Engineer: The target is chlorophyllide reductase from Devosia.

Target sequence: MSPALKPVLFAALLSLTPTLAVAQTASSTDTGMISIAQVFELAERADGDRGARMAVTAYLAALGETTRALLQQAEARGISPVRCNTDISLTKHSVLEALHAAAPDSARWSNTPATPIIVADMFDRAGCL

Starting minibinder: SEEEVRELIRELRETKRRLLEKADPENERLVRIALNALIYAARTGALSVPMVRGAMEGVVLAFKRVLGIDLDDD

Folding the sequences together gives this model.
């Protein structure tokens, strides 16, 4: 004597999807800014693609070296409004960690600007107040 | 495309001009270094348009956080 069993209804394989050769390239946001998805894609490709690795490195350097130079100059002049416990540092690892923490839902990645999250995390990791 | 790159360079030059207007004299060199590097990256194709635009956004945010310069004014 069994109570009603849950129906075991497997939808037939929805489709024999053709093997599309289309490379999946992540989109920028609706405003044309680099998205979380794009940063993830480039960072993943960086391990095996010199162009992607150079691009990620240049992007992170633009953010990190500019910030470091600003802080160093302000401190040398005695006018720094920001005090940090450590030097500014951006790595592929810290960026991926920050993006995952800020946007755990992958549905949001294609239209979420990556850069504000990366910059905020950069200051937070350095302990800047 | 070439049109996208030209528009991006125009945006970078305008951002550079706006930052130079608000930066004190000691920071003018840093503005030129950062924005000229991005213009170079855009012109040569070293970075894609979204990457350069993202880096420009990040530079603007760094100037805002460190020096209080705000380009969102009217």
């Amino acid at each position: 004597m069994s109570p009603a069993l849950k129906p075991v209804l497997f939808a037939a394989l929805l489709s024999l999807t053709p093997t599309l050769a289309v490379a999946q390239t992540a989109s920028s946001t609706d405003t044309g800014m680099i998205s979380i998805a794009q940063v993830f894609e480039l960072a993943e490709r960086a391990d095996g693609d010199r162009g992607a690795r150079m691009a990620v490195t240049a992007y992170l350097a633009a953010l990190g070296e500019t910030t470091r130079a600003l802080l160093q100059q302000a401190e040398a002049r005695g006018i720094s409004p920001v005090r940090c416990n450590t030097d500014i540092s951006l790595t592929k690892h810290s960026v991926l960690e920050a993006l995952h923490a800020a946007a755990p839902d992958s549905a949001r990645w294609s239209n979420t600007p990556a850069t504000p999250i990366i910059v905020a995390d950069m200051f937070d990791r350095a302990g800047c107040l | 495309s070439e049109e996208e790159v030209r528009e991006l360079i125009r945006e970078l030059r305008e951002t550079k001009r706006r930052l130079l207007e608000k930066a004190d004299p000691e920071n003018e060199r840093l503005v030129r270094i950062a924005l000229n590097a991005l213009i170079y990256a855009a012109r040569t194709g070293a970075l894609s348009v979204p990457m350069v635009r993202g880096a420009m956004e990040g530079v603007v945010l760094a100037f805002k956080r460190v020096l209080g310069i705000d380009l969102d004014d009217d």

Analyst: All structures and binding outcomes here are computed, and none has been checked by experiment.

Engineer: What does changing the binder's phenylalanine 63 to isoleucine, in helix 3, do?

Analyst: Predicted binding is weaker. Either side chain rests against the target's Leu70, but elsewhere the binder's Leu67 loses touch with that leucine, and its Asp24 gives up a salt bridge to the target's Arg77. The smaller residue may seat this end of the interface less well. The starting design remains the running best.

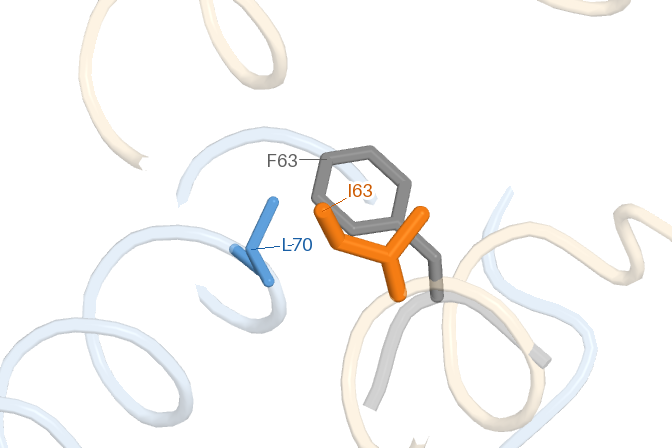
Phenylalanine 63 to isoleucine beside the target's Leu70, with the old side chain gray, the new one orange and target residues blue. Throughout, dashed lines are the polar contacts of just the one model drawn; a bond that most other predictions lack is treated as absent in the text.

Engineer: And alanine 55 to phenylalanine, in the same helix?

Analyst: That is expected to hurt badly, and no reliable bound arrangement emerges. The binder's alanine only grazes the target's Tyr59, Ala62 and Leu63. Such light contact need not mean spare room, and an aromatic ring probably cannot fit. Alanine stays.

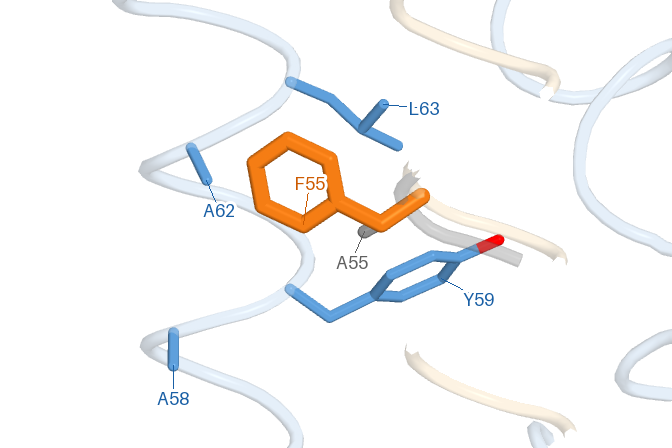
Alanine 55 to phenylalanine, with the target's Ala58, Tyr59, Ala62 and Leu63.

Engineer: What about glutamate 57 to glutamine, also in helix 3?

Analyst: Predicted binding is much stronger. Glutamate lies against the target's Met33 and Pro116. Glutamine keeps the Met33 contact, and the binder's Pro50 gains a backbone-to-backbone hydrogen bond with the target's Ile34. A neutral amide of similar size is plausibly easier to place among nonpolar neighbors than a charge. This becomes the running best.

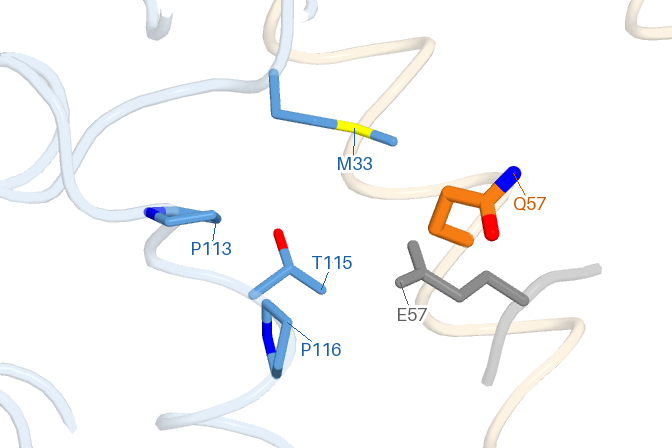
Glutamate 57 to glutamine, with the target's Met33, Pro113, Thr115 and Pro116.

Engineer: Next is valine 66 to glycine, further along that helix.

Analyst: Expect it to hurt a great deal, with the binder's placement becoming uncertain. Valine nestles among the target's Leu70, Leu71 and Phe123. Glycine offers that hydrophobic patch no side chain and tends to destabilize helices, so both effects may contribute. We keep valine.

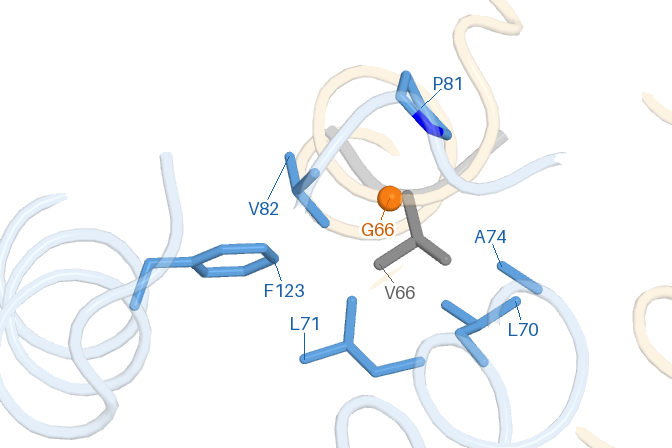
Valine 66 to glycine, with target residues including Leu70, Leu71 and Phe123.

Engineer: How does leucine 8 to valine fare, in helix 1?

Analyst: It is expected to help, and it joins the running best. Neither residue touches the target consistently, and the only contact change is that the binder's Leu47 leaves the target's Ala58. The contacts don't explain the gain.

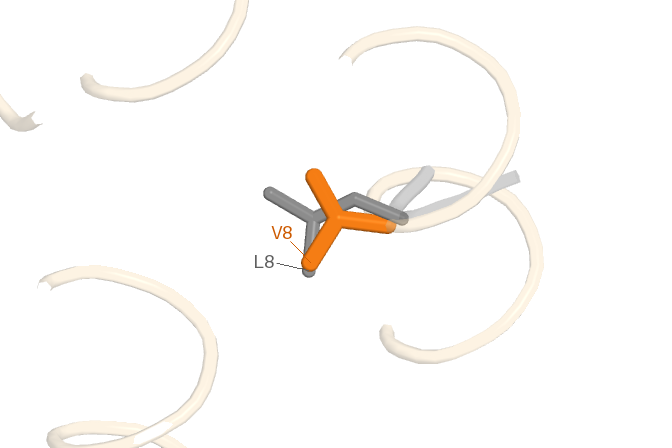
Leucine 8 to valine, with no target residue near enough to be drawn.

Engineer: What does phenylalanine 63 to isoleucine do in this background?

Analyst: Predicted binding is about the same, so phenylalanine stays. Isoleucine again meets the target's Leu70, while the binder's Ala62 loses contact with the target's Thr67. The losses seen in the first step don't recur, which suggests that an edit's cost depends on the rest of the design.

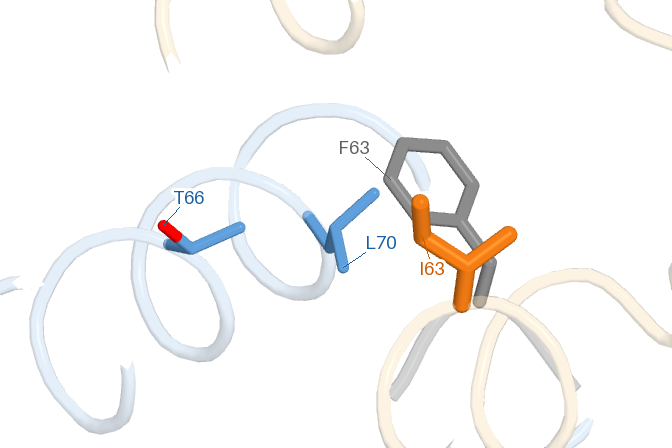
Phenylalanine 63 to isoleucine, with the target's Thr66 and Leu70.

Engineer: This step combines asparagine 27 to serine and leucine 30 to isoleucine in helix 2 with leucine 67 to tyrosine in helix 3.

Analyst: Together they leave predicted binding essentially unchanged. Asn27 only skims the target, whereas serine hydrogen bonds to the target's Gln73. Ile30 retains the target's Ala69 and Leu70 and adds Gln73. Tyr67 keeps Leu70, reaches the target's Ala74 and also hydrogen bonds to Gln73. The binder's Glu26 gains a salt bridge with the target's Arg77 too. Extra contacts alone don't make a better design, and none of these edits is kept.

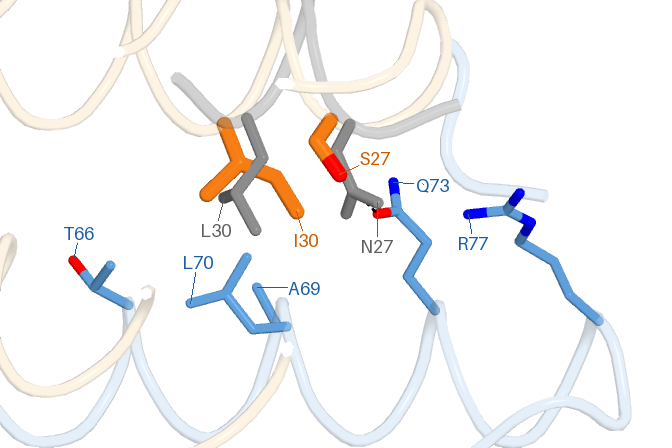
Leucine 30 to isoleucine and asparagine 27 to serine, with the target's Thr66, Ala69, Leu70, Gln73 and Arg77.

Engineer: And alanine 41 to leucine, in helix 2?

Analyst: It makes no real difference to predicted binding. Alanine has no lasting target contact, and leucine just brushes the target's Ala58. Meanwhile, the binder's Arg53 loses both its hydrogen bond to the target's Gly32 backbone and its contact with Met33. The extra bulk seems tolerated, but the running best keeps alanine.

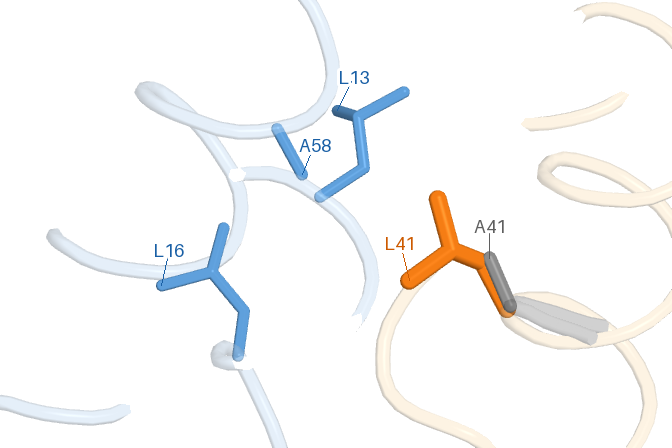
Alanine 41 to leucine, with the target's Leu13, Leu16 and Ala58.

Engineer: What happens with glutamine 57 to proline?

Analyst: Predicted binding is far weaker, and the complex has no dependable pose. In the running best, glutamine touches the target's Met33 and Pro116. Proline is neutral too, but it lacks that reach and cannot donate a backbone hydrogen bond, so it probably distorts helix 3. Glutamine stays.

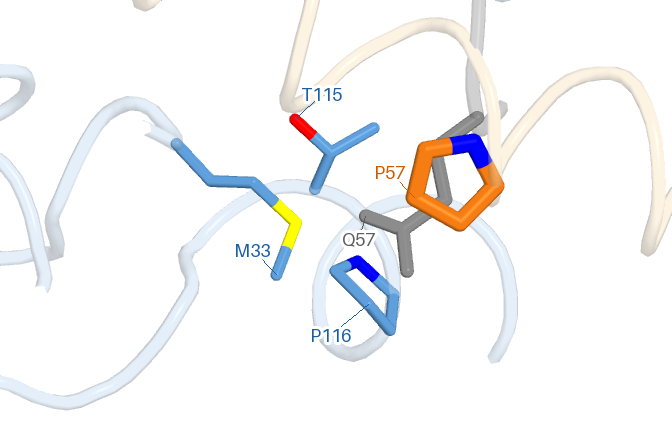
Glutamine 57 to proline, with the target's Met33, Thr115 and Pro116.

Engineer: How about arginine 53 to isoleucine, a turn earlier?

Analyst: This is expected to hurt considerably. Isoleucine preserves contact with the target's Met33, but its side chain cannot hydrogen bond to the target's Gly32 backbone. The binder's Glu26 gains a salt bridge to the target's Arg77, and its Asn27 a hydrogen bond to Gln73, without compensating. The Gly32 bond also vanished with Leu41 at no clear cost, so a branched, nonpolar side chain may itself be a poor match for this target loop. We retain arginine.

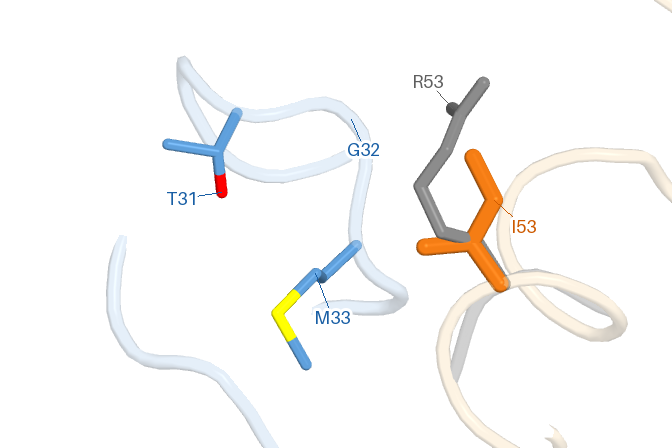
Arginine 53 to isoleucine, with the target's Thr31, Gly32 and Met33.

Engineer: Now take the binder's alanine 62 to histidine, in helix 3.

Analyst: The edit is expected to hurt severely, leaving no trustworthy model of the complex. Alanine's methyl group sits against the target's Thr67. A bulky, polar ring is probably too much for that space, so it is dropped.

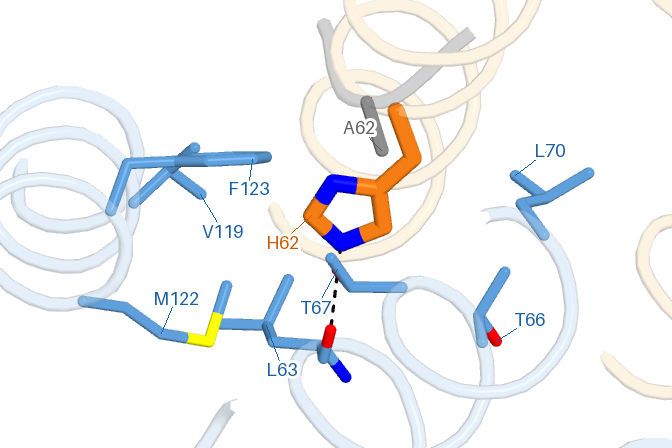
Alanine 62 to histidine, with target residues including Leu63, Thr66, Thr67 and Phe123.

Engineer: And next door, leucine 61 to phenylalanine?

Analyst: Much weaker binding is predicted. Leucine leans on the target's Pro116, while phenylalanine contacts the target's Val119, Ala120 and Phe123 instead. The binder's Leu47 regains the target's Ala58, and its Arg53 loses the Gly32 bond. The ring may nudge helix 3 out of place, though the contacts don't settle that. Leucine stays.

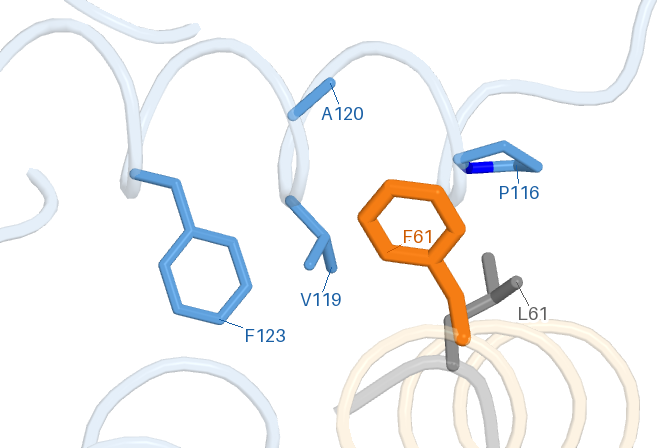
Leucine 61 to phenylalanine, with the target's Pro116, Val119, Ala120 and Phe123.

Engineer: What about the binder's alanine 62 to leucine?

Analyst: It too is expected to hurt greatly. Leucine extends beyond the target's Thr67 to Leu63, Thr66 and Phe123. The binder's Glu26 gains a salt bridge to the target's Arg77, while its Arg53 still touches the target's Gly32 but no longer hydrogen bonds to it. Since polar histidine and nonpolar leucine both fare poorly, size is the likely problem. Alanine remains.

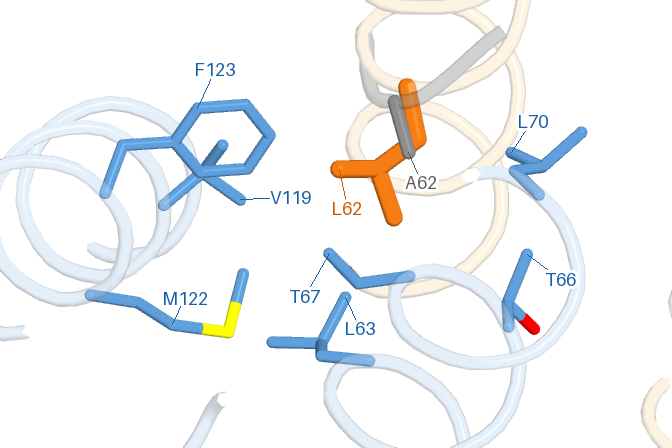
Alanine 62 to leucine, with target residues including Leu63, Thr66, Thr67 and Phe123.

Engineer: Consider leucine 38 to isoleucine in helix 2, leucine 47 to tyrosine in the following loop, and arginine 65 to glutamate in helix 3.

Analyst: Predicted binding is far weaker for this set, and the binder's position is unresolved. Beforehand, Leu38 lightly touches the target's Ala62, and Leu47 rests on the target's Ala55. Arg65 lies along the target's Phe123 and hydrogen bonds to its Cys128 backbone. Glutamate cannot donate that bond, and tyrosine may crowd its site, but no single edit can be blamed. The running best is unchanged.

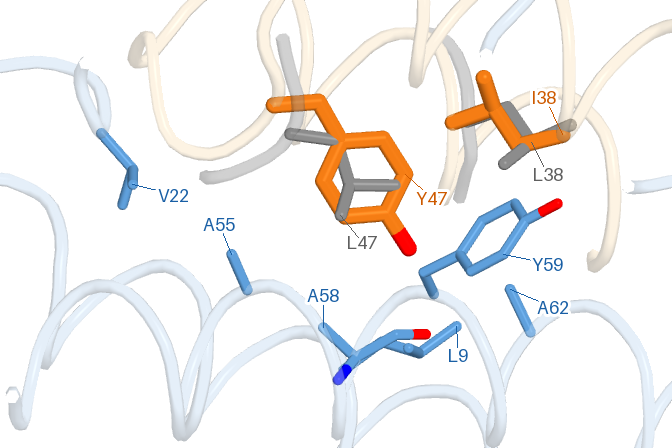
Leucine 47 to tyrosine and leucine 38 to isoleucine, with target residues including Ala55, Ala58, Tyr59 and Ala62.

Engineer: What about asparagine 27 to aspartate and alanine 37 to arginine, both in helix 2, with valine 66 to isoleucine?

Analyst: The combination is expected to help, and it becomes the running best. Asp27 turns a glancing contact into a hydrogen bond with the target's Gln73 and a salt bridge with Arg77, which the binder's Glu26 now bridges as well. Ala37 had no regular contact, but arginine reaches the target's Ala62, hydrogen bonds to its Ala61 backbone and forms a salt bridge with its Glu65. Ile66 keeps the target's Leu70, Leu71 and Phe123 and picks up Thr67, which the binder's Ala62 loses. Complementary charges and a fuller hydrophobic fit are both plausible reasons, but their shares can't be separated.

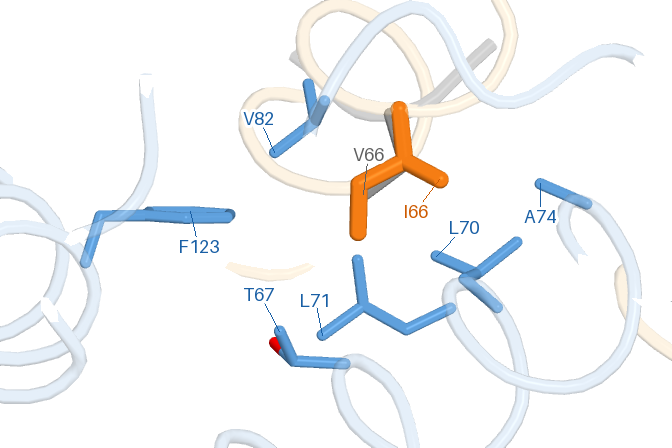
Valine 66 to isoleucine, with target residues including Thr67, Leu70, Leu71 and Phe123.

Engineer: Next come aspartate 27 to threonine and, in helix 3, proline 50 to glutamine and valine 59 to serine.

Analyst: Predicted binding is weaker, so these are set aside. Thr27 hydrogen bonds to the target's Arg77 but gives up the salt bridge and the Gln73 bond. Gln50 preserves proline's contacts with the target's Ser28 and Ile34 and adds Met33. Ser59 only grazes the target's Leu63 and Thr66, where valine sat firmly against Thr66. The binder's Ala55 also leaves the target's Tyr59. Lost charge pairing and looser packing could each contribute.

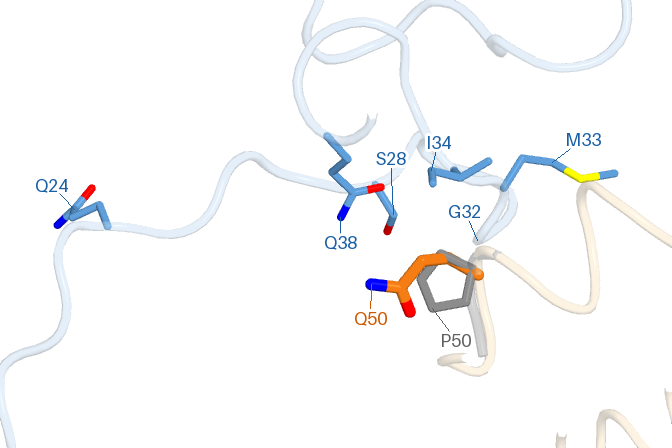
Proline 50 to glutamine, with target residues including Ser28, Met33 and Ile34.

Engineer: And aspartate 27 to leucine, arginine 37 to methionine, and serine 48 to asparagine in the loop before helix 3?

Analyst: As a group they are expected to hurt, and they aren't carried forward. Leu27 touches the target's Leu70 and Gln73 but makes none of aspartate's polar bonds. Met37 keeps the target's Ala62 while losing the Glu65 salt bridge and the Ala61 hydrogen bond. Asn48 retains serine's bond to the target's Gln24 and adds one to its Val22 backbone. Removing the charge pairs is a likely cause, though neither is isolated here.

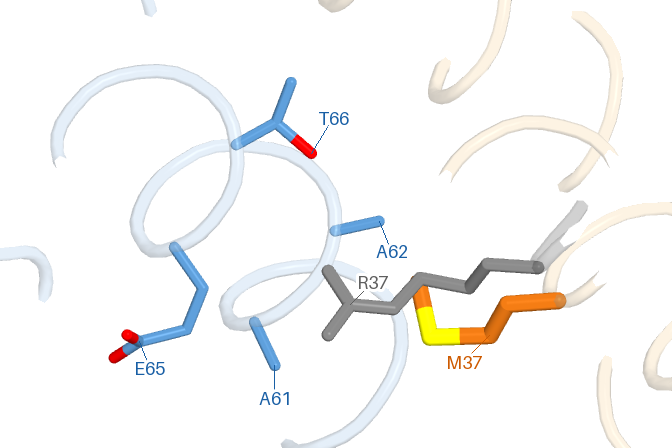
Arginine 37 to methionine, with the target's Ala61, Ala62, Glu65 and Thr66.

Engineer: Which design is best overall?

Analyst: The one carrying leucine 8 to valine, asparagine 27 to aspartate, alanine 37 to arginine, glutamate 57 to glutamine and valine 66 to isoleucine. Its predicted binding is much stronger than the starting design's, and its interface is modelled with confidence.

Final sequence: SEEEVREVIRELRETKRRLLEKADPEDERLVRIALNRLIYAARTGALSVPMVRGAMQGVVLAFKRILGIDLDDD

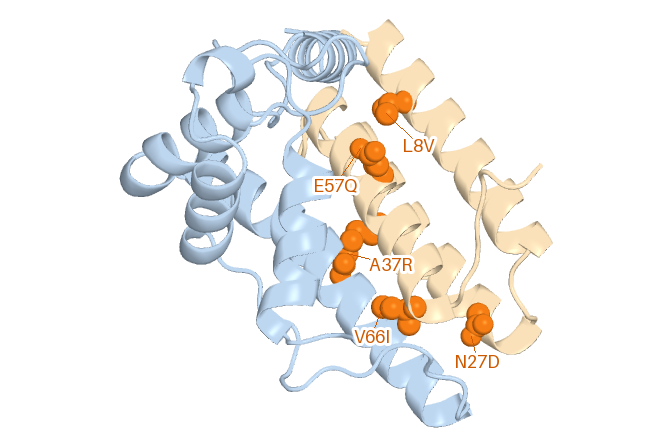
The whole final complex, with the target pale blue, the binder pale orange and side chains that differ from the start as orange spheres.

Engineer: So what does this target want from a binder?

Analyst: The predictions favor a closely fitted helix 3. The binder's Pro50 and Met51 meet the target's Ile34, and its Leu61 meets Pro116. Its Phe63, Ile66 and Leu67 gather around the target's Leu70, with a branched hydrophobic residue at 66 also reaching Leu71 and Phe123. Beside the target's Met33, they favor neutral glutamine at binder position 57 and arginine over isoleucine at 53.

Around that core, they favor acidic binder residues at 24, 26 and 27 facing the target's Arg77, Arg37 facing its Glu65, and Arg65 reaching its Cys128 backbone, although the evidence for these comes from contacts and grouped edits. Valine at binder position 8 is preferred for reasons that remain unclear.

They argue against enlarging the binder's Ala55 or Ala62, and against phenylalanine at 61, proline at 57 or glycine at 66. A side chain that fits its space and matches its neighbors' chemistry appears to matter more than one that simply touches more of the target.